The target was a universal stress protein from Oxalobacteraceae.

Target sequence: MLKILLAVDGSENSLRAAAYIIKRASAAKDAHEVQLLNVQHPLHGDISAFVGSAQVKQYHHDEGMKAIAKARTMLEQAGIAHQYHLFVGDPASTVVRCAREWGCDEIAVGTQGHTAIANLFLGSVSSKIVSLSDVPVLLVK

Starting minibinder sequence: MRRTWRFRGATFIAYVERVIDERGRRVRQWVLAIHHPDGNSEVYEAEDEEELREWIEFALAPAAQ

Folding the sequences together gives this model.
């Protein structure tokens, strides 16, 4: 059993990471299990003072579900065992901590997220994950 | 410190943990974890006990979710 933490934010880059993991799992003899993770960076108190705490919480929940929706469908259609996890917290540290706590063998992420920057090889979150991880990190373009 | 209860088939765990912040300082982190019976989960990190209570109230709110 190979347990993969797949971190997605709904961007095309993260969905290519999902597609690659699915392609690998479908061709492999060993069973794959995917822990599908989205981490929302929290909107802090200044914003909640303007729009209310409940609206901020609803926003995070809705955005988290949107971010994982396509990857969930892809995994389900491919028949790959998976669970989803929505976090609101610091993205890079959360990914690495979850990989450790869940006993994941590998972390898979896109090289950049929603805010792709031209001429940059790695986004800040992906770069921190590589720096902090105790397990192999698969970076997918 | 650490409270566990069940609501609508899910297991809720509210706790505080010690983490290292972006400046390397040890700080407290309030957490609400919700474990659904199908194995999916939701975890909300809060800045303080008041925000933790707000997450709990949001998660327990009827129908709006």
């Amino acid at each position: 059993m190979l347990k993969i933490l797949l971190a997605v934010d709904g961007s095309e880059n993260s969905l290519r990471a999902a597609a690659y993991i699915i392609k690998r799992a479908s061709a492999a003899k060993d069973a794959h299990e995917v822990q599908l993770l989205n981490v929302q960076h929290p909107l802090h108190g200044d914003i909640s003072a303007f729009v209310g705490s409940a609206q901020v919480k609803q926003y995070h929940h809705d955005e988290g579900m949107k971010a994982i929706a396509k990857a969930r469908t892809m995994l389900e259609q491919a028949g790959i065992a998976h669970q989803y996890h929505l976090f609101v917290g610091d993205p890079a540290s959360t990914v690495v901590r979850c990989a450790r706590e869940w006993g994941c063998d590998e972390i898979a992420v896109g090289t950049q997220g929603h805010t792709a920057i031209a001429n940059l090889f790695l986004g800040s979150v992906s770069s921190k994950i590589v720096s902090l991880s105790d397990v192999p990190v698969l970076l997918v373009k | 410190m650490r409270r566990t209860w069940r609501f609508r088939g899910a297991t809720f765990i509210a706790y505080v943990e010690r983490v290292i912040d972006e400046r390397g300082r040890r700080v407290r982190q309030w957490v609400l974890a919700i474990h659904h019976p199908d194995g999916n989960s939701e975890v909300y990190e809060a800045e303080d006990e008041e925000e933790l209570r707000e997450w709990i109230e949001f998660a327990l709110a009827p129908a709006a979710q």

All structures and binding changes described here were computed, not measured in the lab.

The first mutant carried W55Y, and its predicted affinity fell far below that of the starting design, the initial reference. In the binder's first helix, W55 had rested against target residues K57, H60 and V88. With tyrosine, the binder had no reliable placement on the target, suggesting that the smaller ring could not fill the same space.

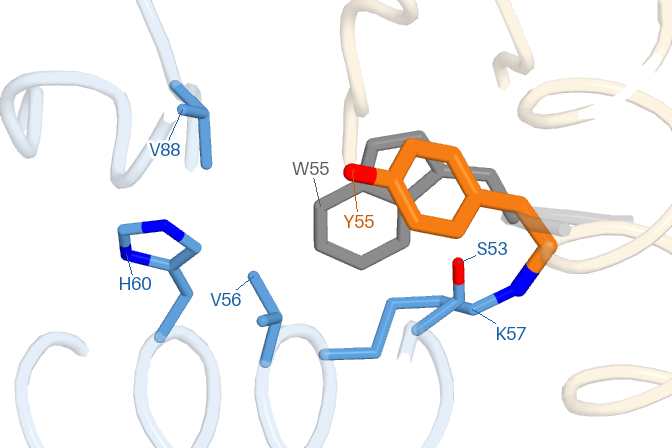
W55Y near target K57, H60 and V88, with the old side chain in gray, the new one in orange and target residues in blue. Throughout, dashed lines are the polar contacts of just the one model drawn; the discussion ignores those that don't recur across predictions.

Swapped into the reference, N40G severely impaired predicted binding. On the binder's fourth strand, N40 had lain against target Y84 and hydrogen-bonded to its backbone. Glycine, which has no side chain, only grazed Y84, and binder E45 also lost its contact with target G89, so the effect seemed to travel along the strand.

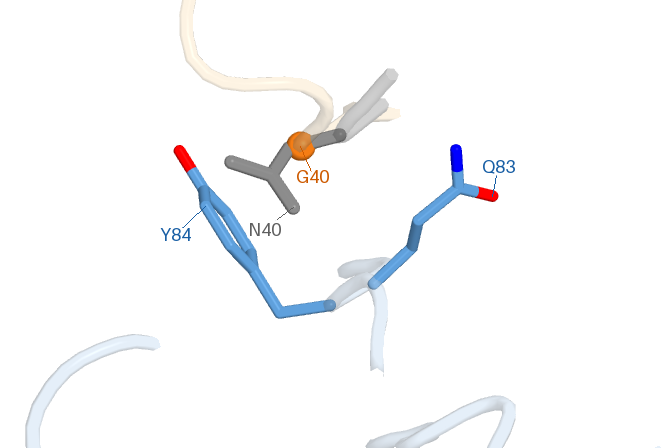
N40G beside target Q83 and Y84.

For E54K, the prediction was much weaker binding than the reference. Binder E54, in the helix, had touched and hydrogen-bonded to target S53 while forming a salt bridge with K57. The mutant could not be placed with confidence, plausibly because lysine turned that attraction into repulsion between positive charges.

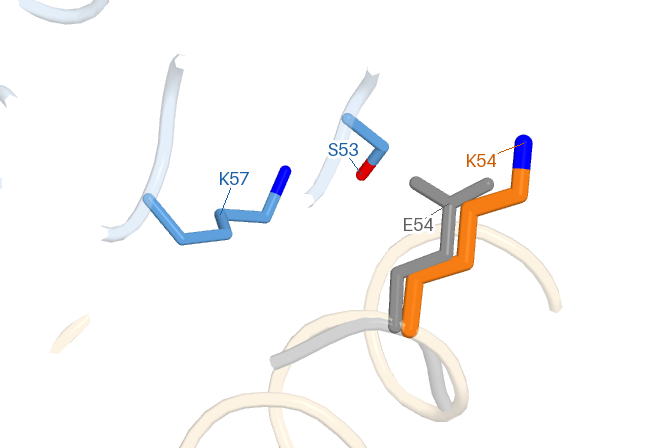
E54K laid onto the earlier design's pose, with target S53 and K57.

E42G, when placed in the reference, shifted modelled binding sharply for the worse. Binder E42 had leaned on target L86 from the fourth strand, and no dependable complex emerged without it. Glycine may have both removed that packing and made the strand too flexible.

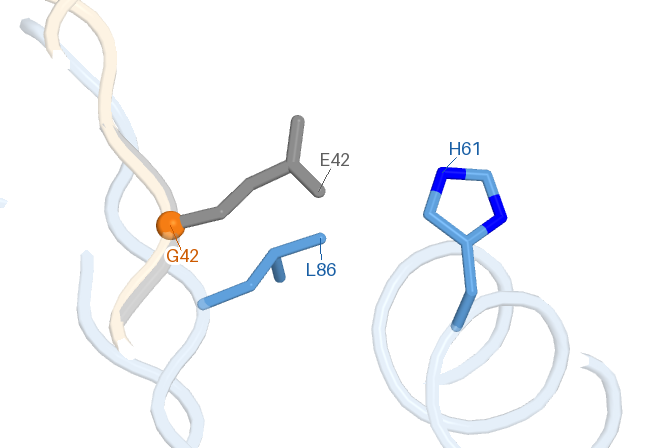
E42G with target H61 and L86.

With G39H in place, the binder was predicted to underperform the reference. G39, on the same strand, had only brushed target Q83 and H85, whereas histidine settled against Q83. The added contact did not explain the decline, though the backbone may have needed glycine's freedom here.

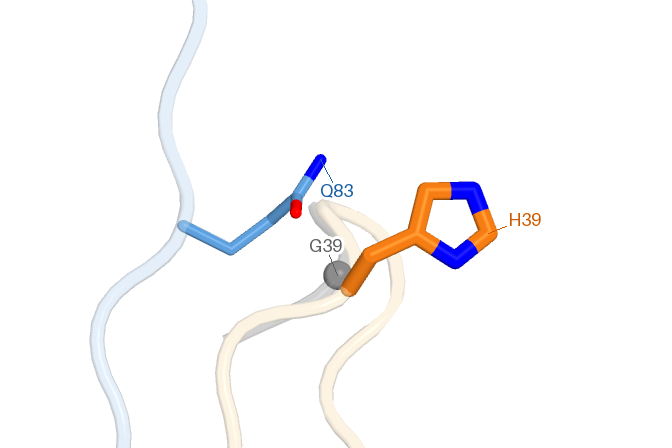
G39H next to target Q83.

The Y44L mutant's computed affinity was greatly diminished. Binder Y44 had covered target V88 from the fourth strand, and leucine left the binding arrangement uncertain. A hydrophobic side chain alone was apparently no substitute for the broad aromatic ring.

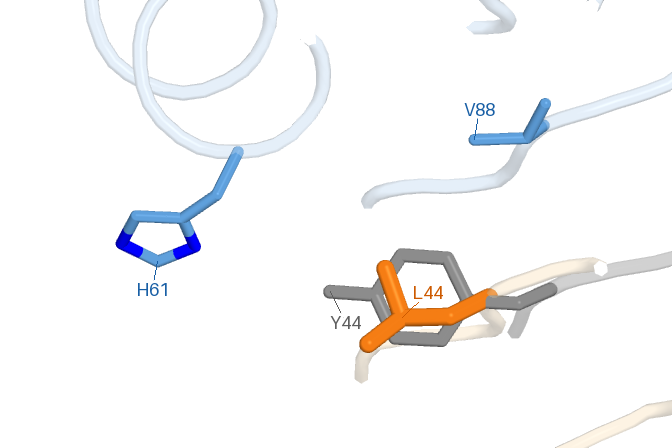
Y44L with target H61 and V88.

Introduced at the same position, Y44K badly hurt predicted binding. Tyrosine's contact with target V88 again gave way to an unresolved complex. Lysine is flexible and charged and, like leucine, lacks the flat face that this spot seemed to need.

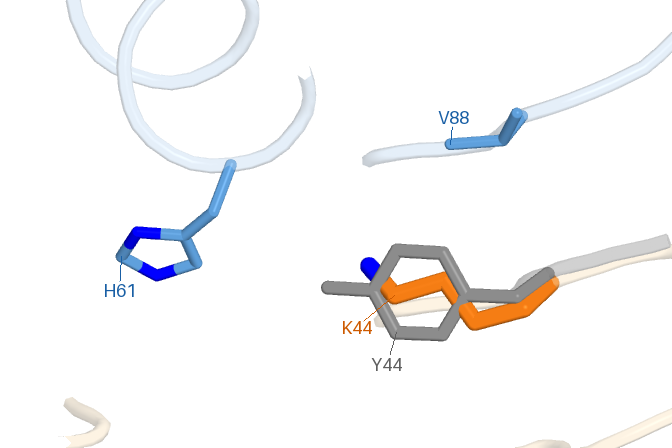
Y44K with target H61 and V88.

The call on N40H was a large drop in expected binding. No convincing bound structure was found, perhaps because the bulkier histidine ring could not reproduce asparagine's hydrogen bond to the backbone of target Y84.

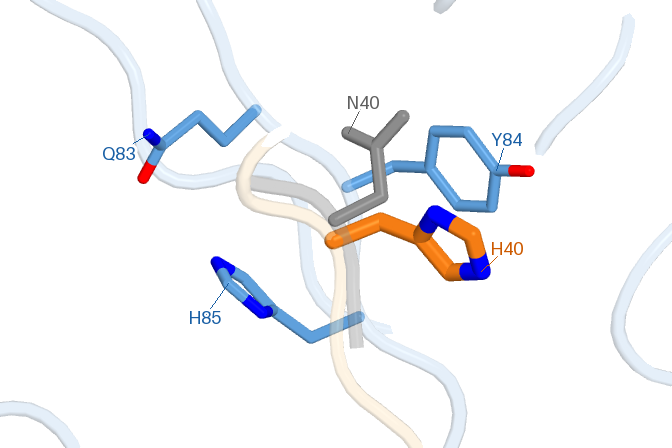
N40H beside target Q83, Y84 and H85.

Placing N40M in the reference moved predicted binding steeply downward. Methionine is longer than asparagine and has no side-chain hydrogen-bond donor to offer target Y84, which may be why this mutant found no clear position on the target.

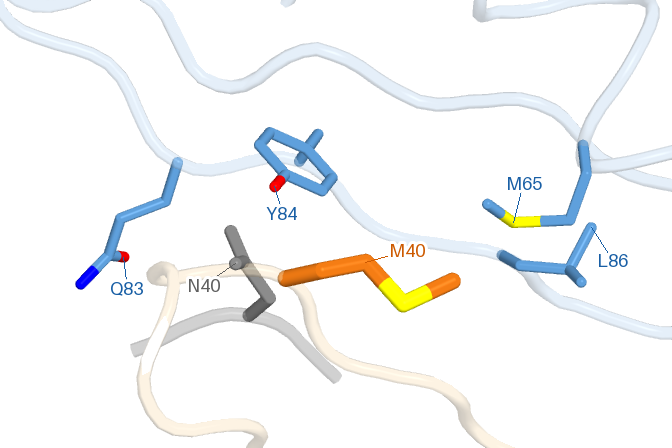
N40M among target M65, Q83, Y84 and L86.

Carrying F58M, the binder fell far short of the reference in modelled binding. From the helix, F58 had pressed against target K57, Q58 and H61. Methionine yielded no trustworthy complex, suggesting that a slim, flexible chain covered this patch less well than a rigid ring.

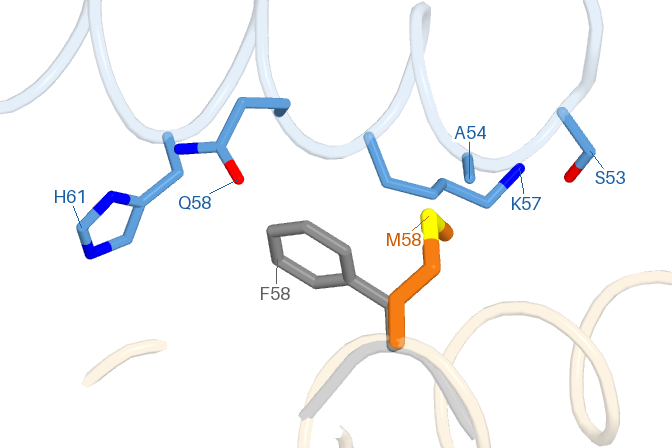
F58M laid onto the earlier design's pose, with target K57, Q58 and H61.

Predicted affinity for the G39T mutant was far below the reference. Glycine's faint contacts with target Q83 and H85 were replaced by an uncertain placement of the whole binder. Together with the histidine result, this suggested that a side chain here crowded or strained the binder's strand.

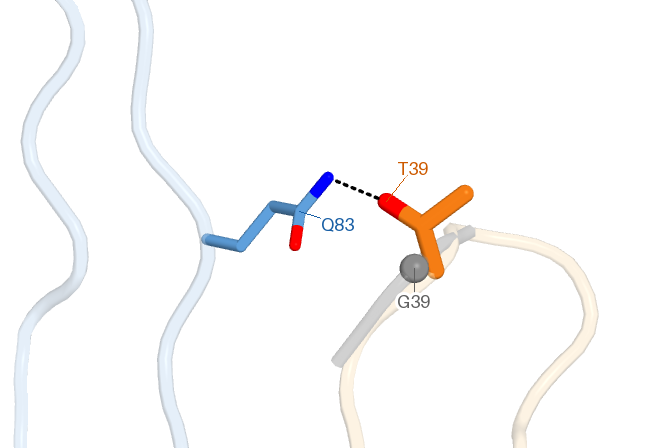
G39T next to target Q83.

Swapping in N40L strongly impaired computed binding, and no reliable complex was modelled. Like glycine, histidine and methionine, leucine lacks asparagine's short amide side chain, whose fit to the backbone of target Y84 was the likeliest common explanation.

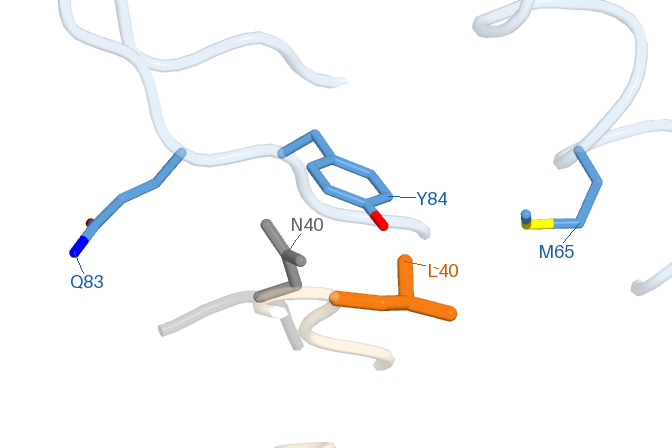
N40L with target M65, Q83 and Y84.

For V31T, the prediction was improved binding relative to the reference. Neither valine nor threonine at this site on the binder's third strand made a consistent target contact, so the contacts did not explain the gain. The two are similar in shape, and threonine's hydroxyl may have acted within the binder itself. This mutant became the reference.

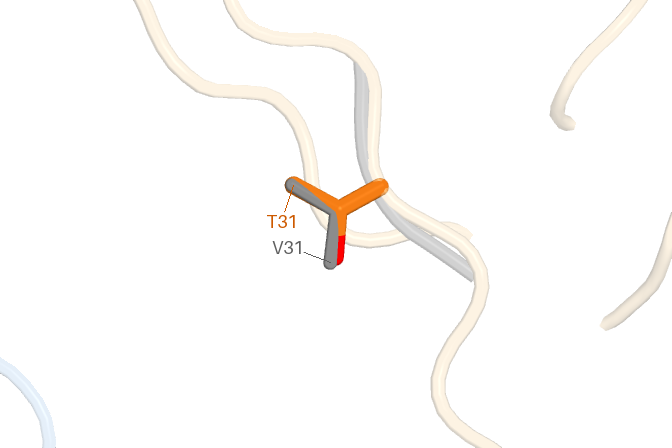
V31T, with no target residue close enough to be drawn.

W55Y, when placed in the new reference, shifted predicted binding heavily for the worse. Tryptophan's packing against target K57, H60 and V88 once more gave way to an ill-defined complex. The V31T background had apparently not eased the need for the larger ring.

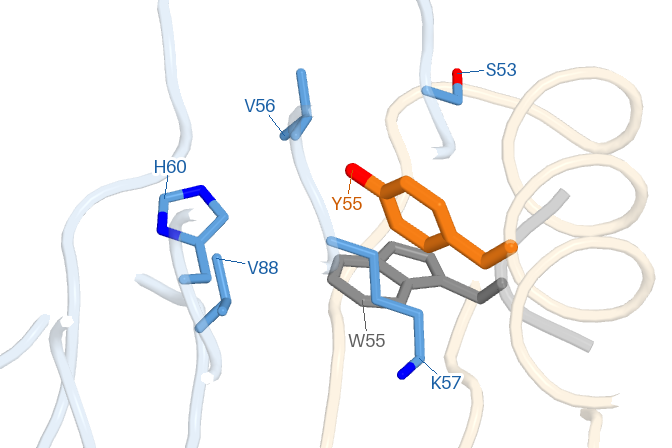
W55Y in the V31T background, near target K57, H60 and V88.

With P62Y in place, the binder was predicted to outperform the reference. Proline at this helix position had made no lasting target contact, but tyrosine reached target H61. A close approach between like charges, binder E22 and target D90, also disappeared. The new packing, reduced repulsion and removal of a helix-disrupting proline could each have contributed. P62Y joined V31T in the reference.

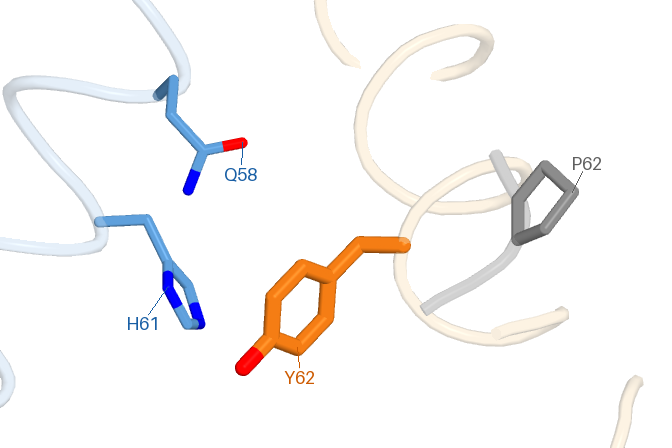
P62Y with target Q58 and H61, the old binder laid onto the new pose.

Tried alongside V31T and P62Y, W55Y left expected affinity greatly reduced. This time the complex could be examined: tyrosine kept tryptophan's contact with target K57 but lost H60 and V88. Binder E51 also lost its salt bridge to target K57, and binder F58 came away from target H61. Tryptophan thus appeared to seat the helix so that its neighbors could make their own contacts.

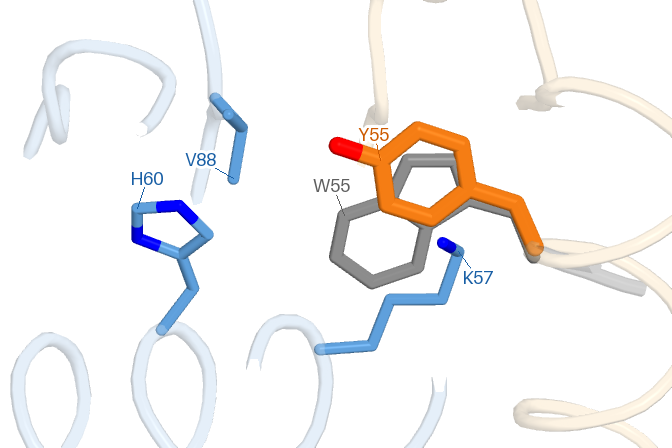
W55Y in the V31T and P62Y background, with target K57, H60 and V88.

Swapped into the reference, S41L sharply weakened predicted binding. This fourth-strand position kept its backbone hydrogen bonds to target Y84 and L86, but traded serine's hydrogen bond to H85 for packing against H85 and F87. The extra hydrophobic contact seemed a poor exchange for a small, well-placed polar group.

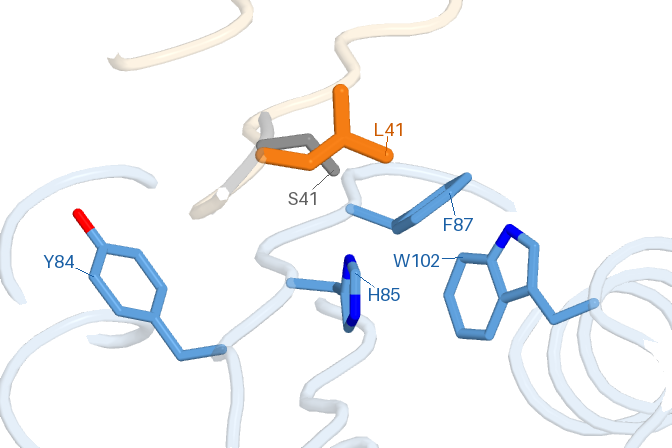
S41L among target Y84, H85, F87 and W102.

The call on F58W was stronger modelled binding than the reference. Tryptophan kept phenylalanine's contacts with target K57, Q58 and H61, extended to A54, and added a hydrogen bond to Q58. Binder Y62 now touched target Q58 as well. A wider ring with a hydrogen-bond donor probably suited this partly polar surface, consistent with methionine's poor showing. The substitution was carried forward.

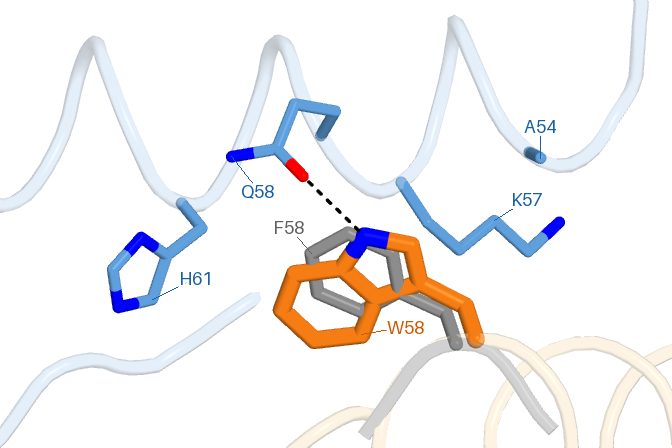
F58W against target A54, K57, Q58 and H61.

E45I, when added to that reference, shifted predicted binding unfavorably. Isoleucine preserved the fourth strand's backbone hydrogen bonding to target V88, but gave up glutamate's contact with G89 and salt bridge with R97. Losing the charge pair was the likely cost, and E45 was retained.

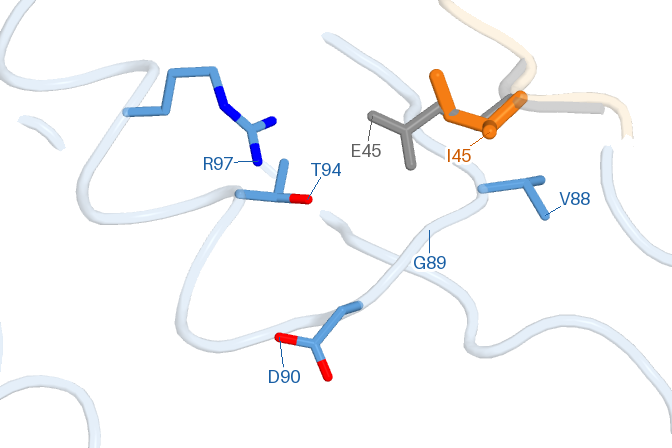
E45I near target V88, G89 and R97.

The best design overall combined V31T, F58W and P62Y. It had a confidently modelled interface and was predicted to bind far better than the starting design.

Final sequence: MRRTWRFRGATFIAYVERVIDERGRRVRQWTLAIHHPDGNSEVYEAEDEEELREWIEWALAYAAQ

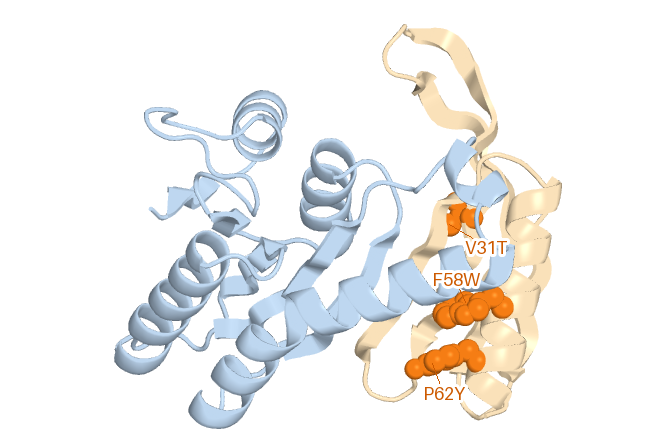
The whole final complex, with the target in pale blue, the binder in pale orange and the side chains changed by V31T, F58W and P62Y as orange spheres.

Against this target, the predictions favored a binder that paired one strand with the target's sheet and laid a helix alongside. Binder S41, V43 and E45 supplied the backbone hydrogen bonds to target Y84, L86 and V88. The preferred side chains were specific: asparagine at binder position 40 for the backbone of target Y84, serine at 41 for target H85, tyrosine at 44 over target V88, and glutamate at 45 facing target R97. Binder E42 and V43 added packing against target L86 and F87.

On the binder's helix, the predictions favored large aromatics, with W55 spanning target K57, H60 and V88, W58 covering target A54, K57, Q58 and H61, and Y62 meeting target Q58 and H61. The binder's acidic E51 and E54 complemented target K57, and away from the interface threonine was preferred to valine at 31. The changes to avoid in the binder were smaller side chains at 55 or 58, loss of the ring at 44, a positive charge at 54, glycine at 40 or 42, histidine at 40, a side chain at 39, and hydrophobic replacements for the polar groups at 40, 41 and 45.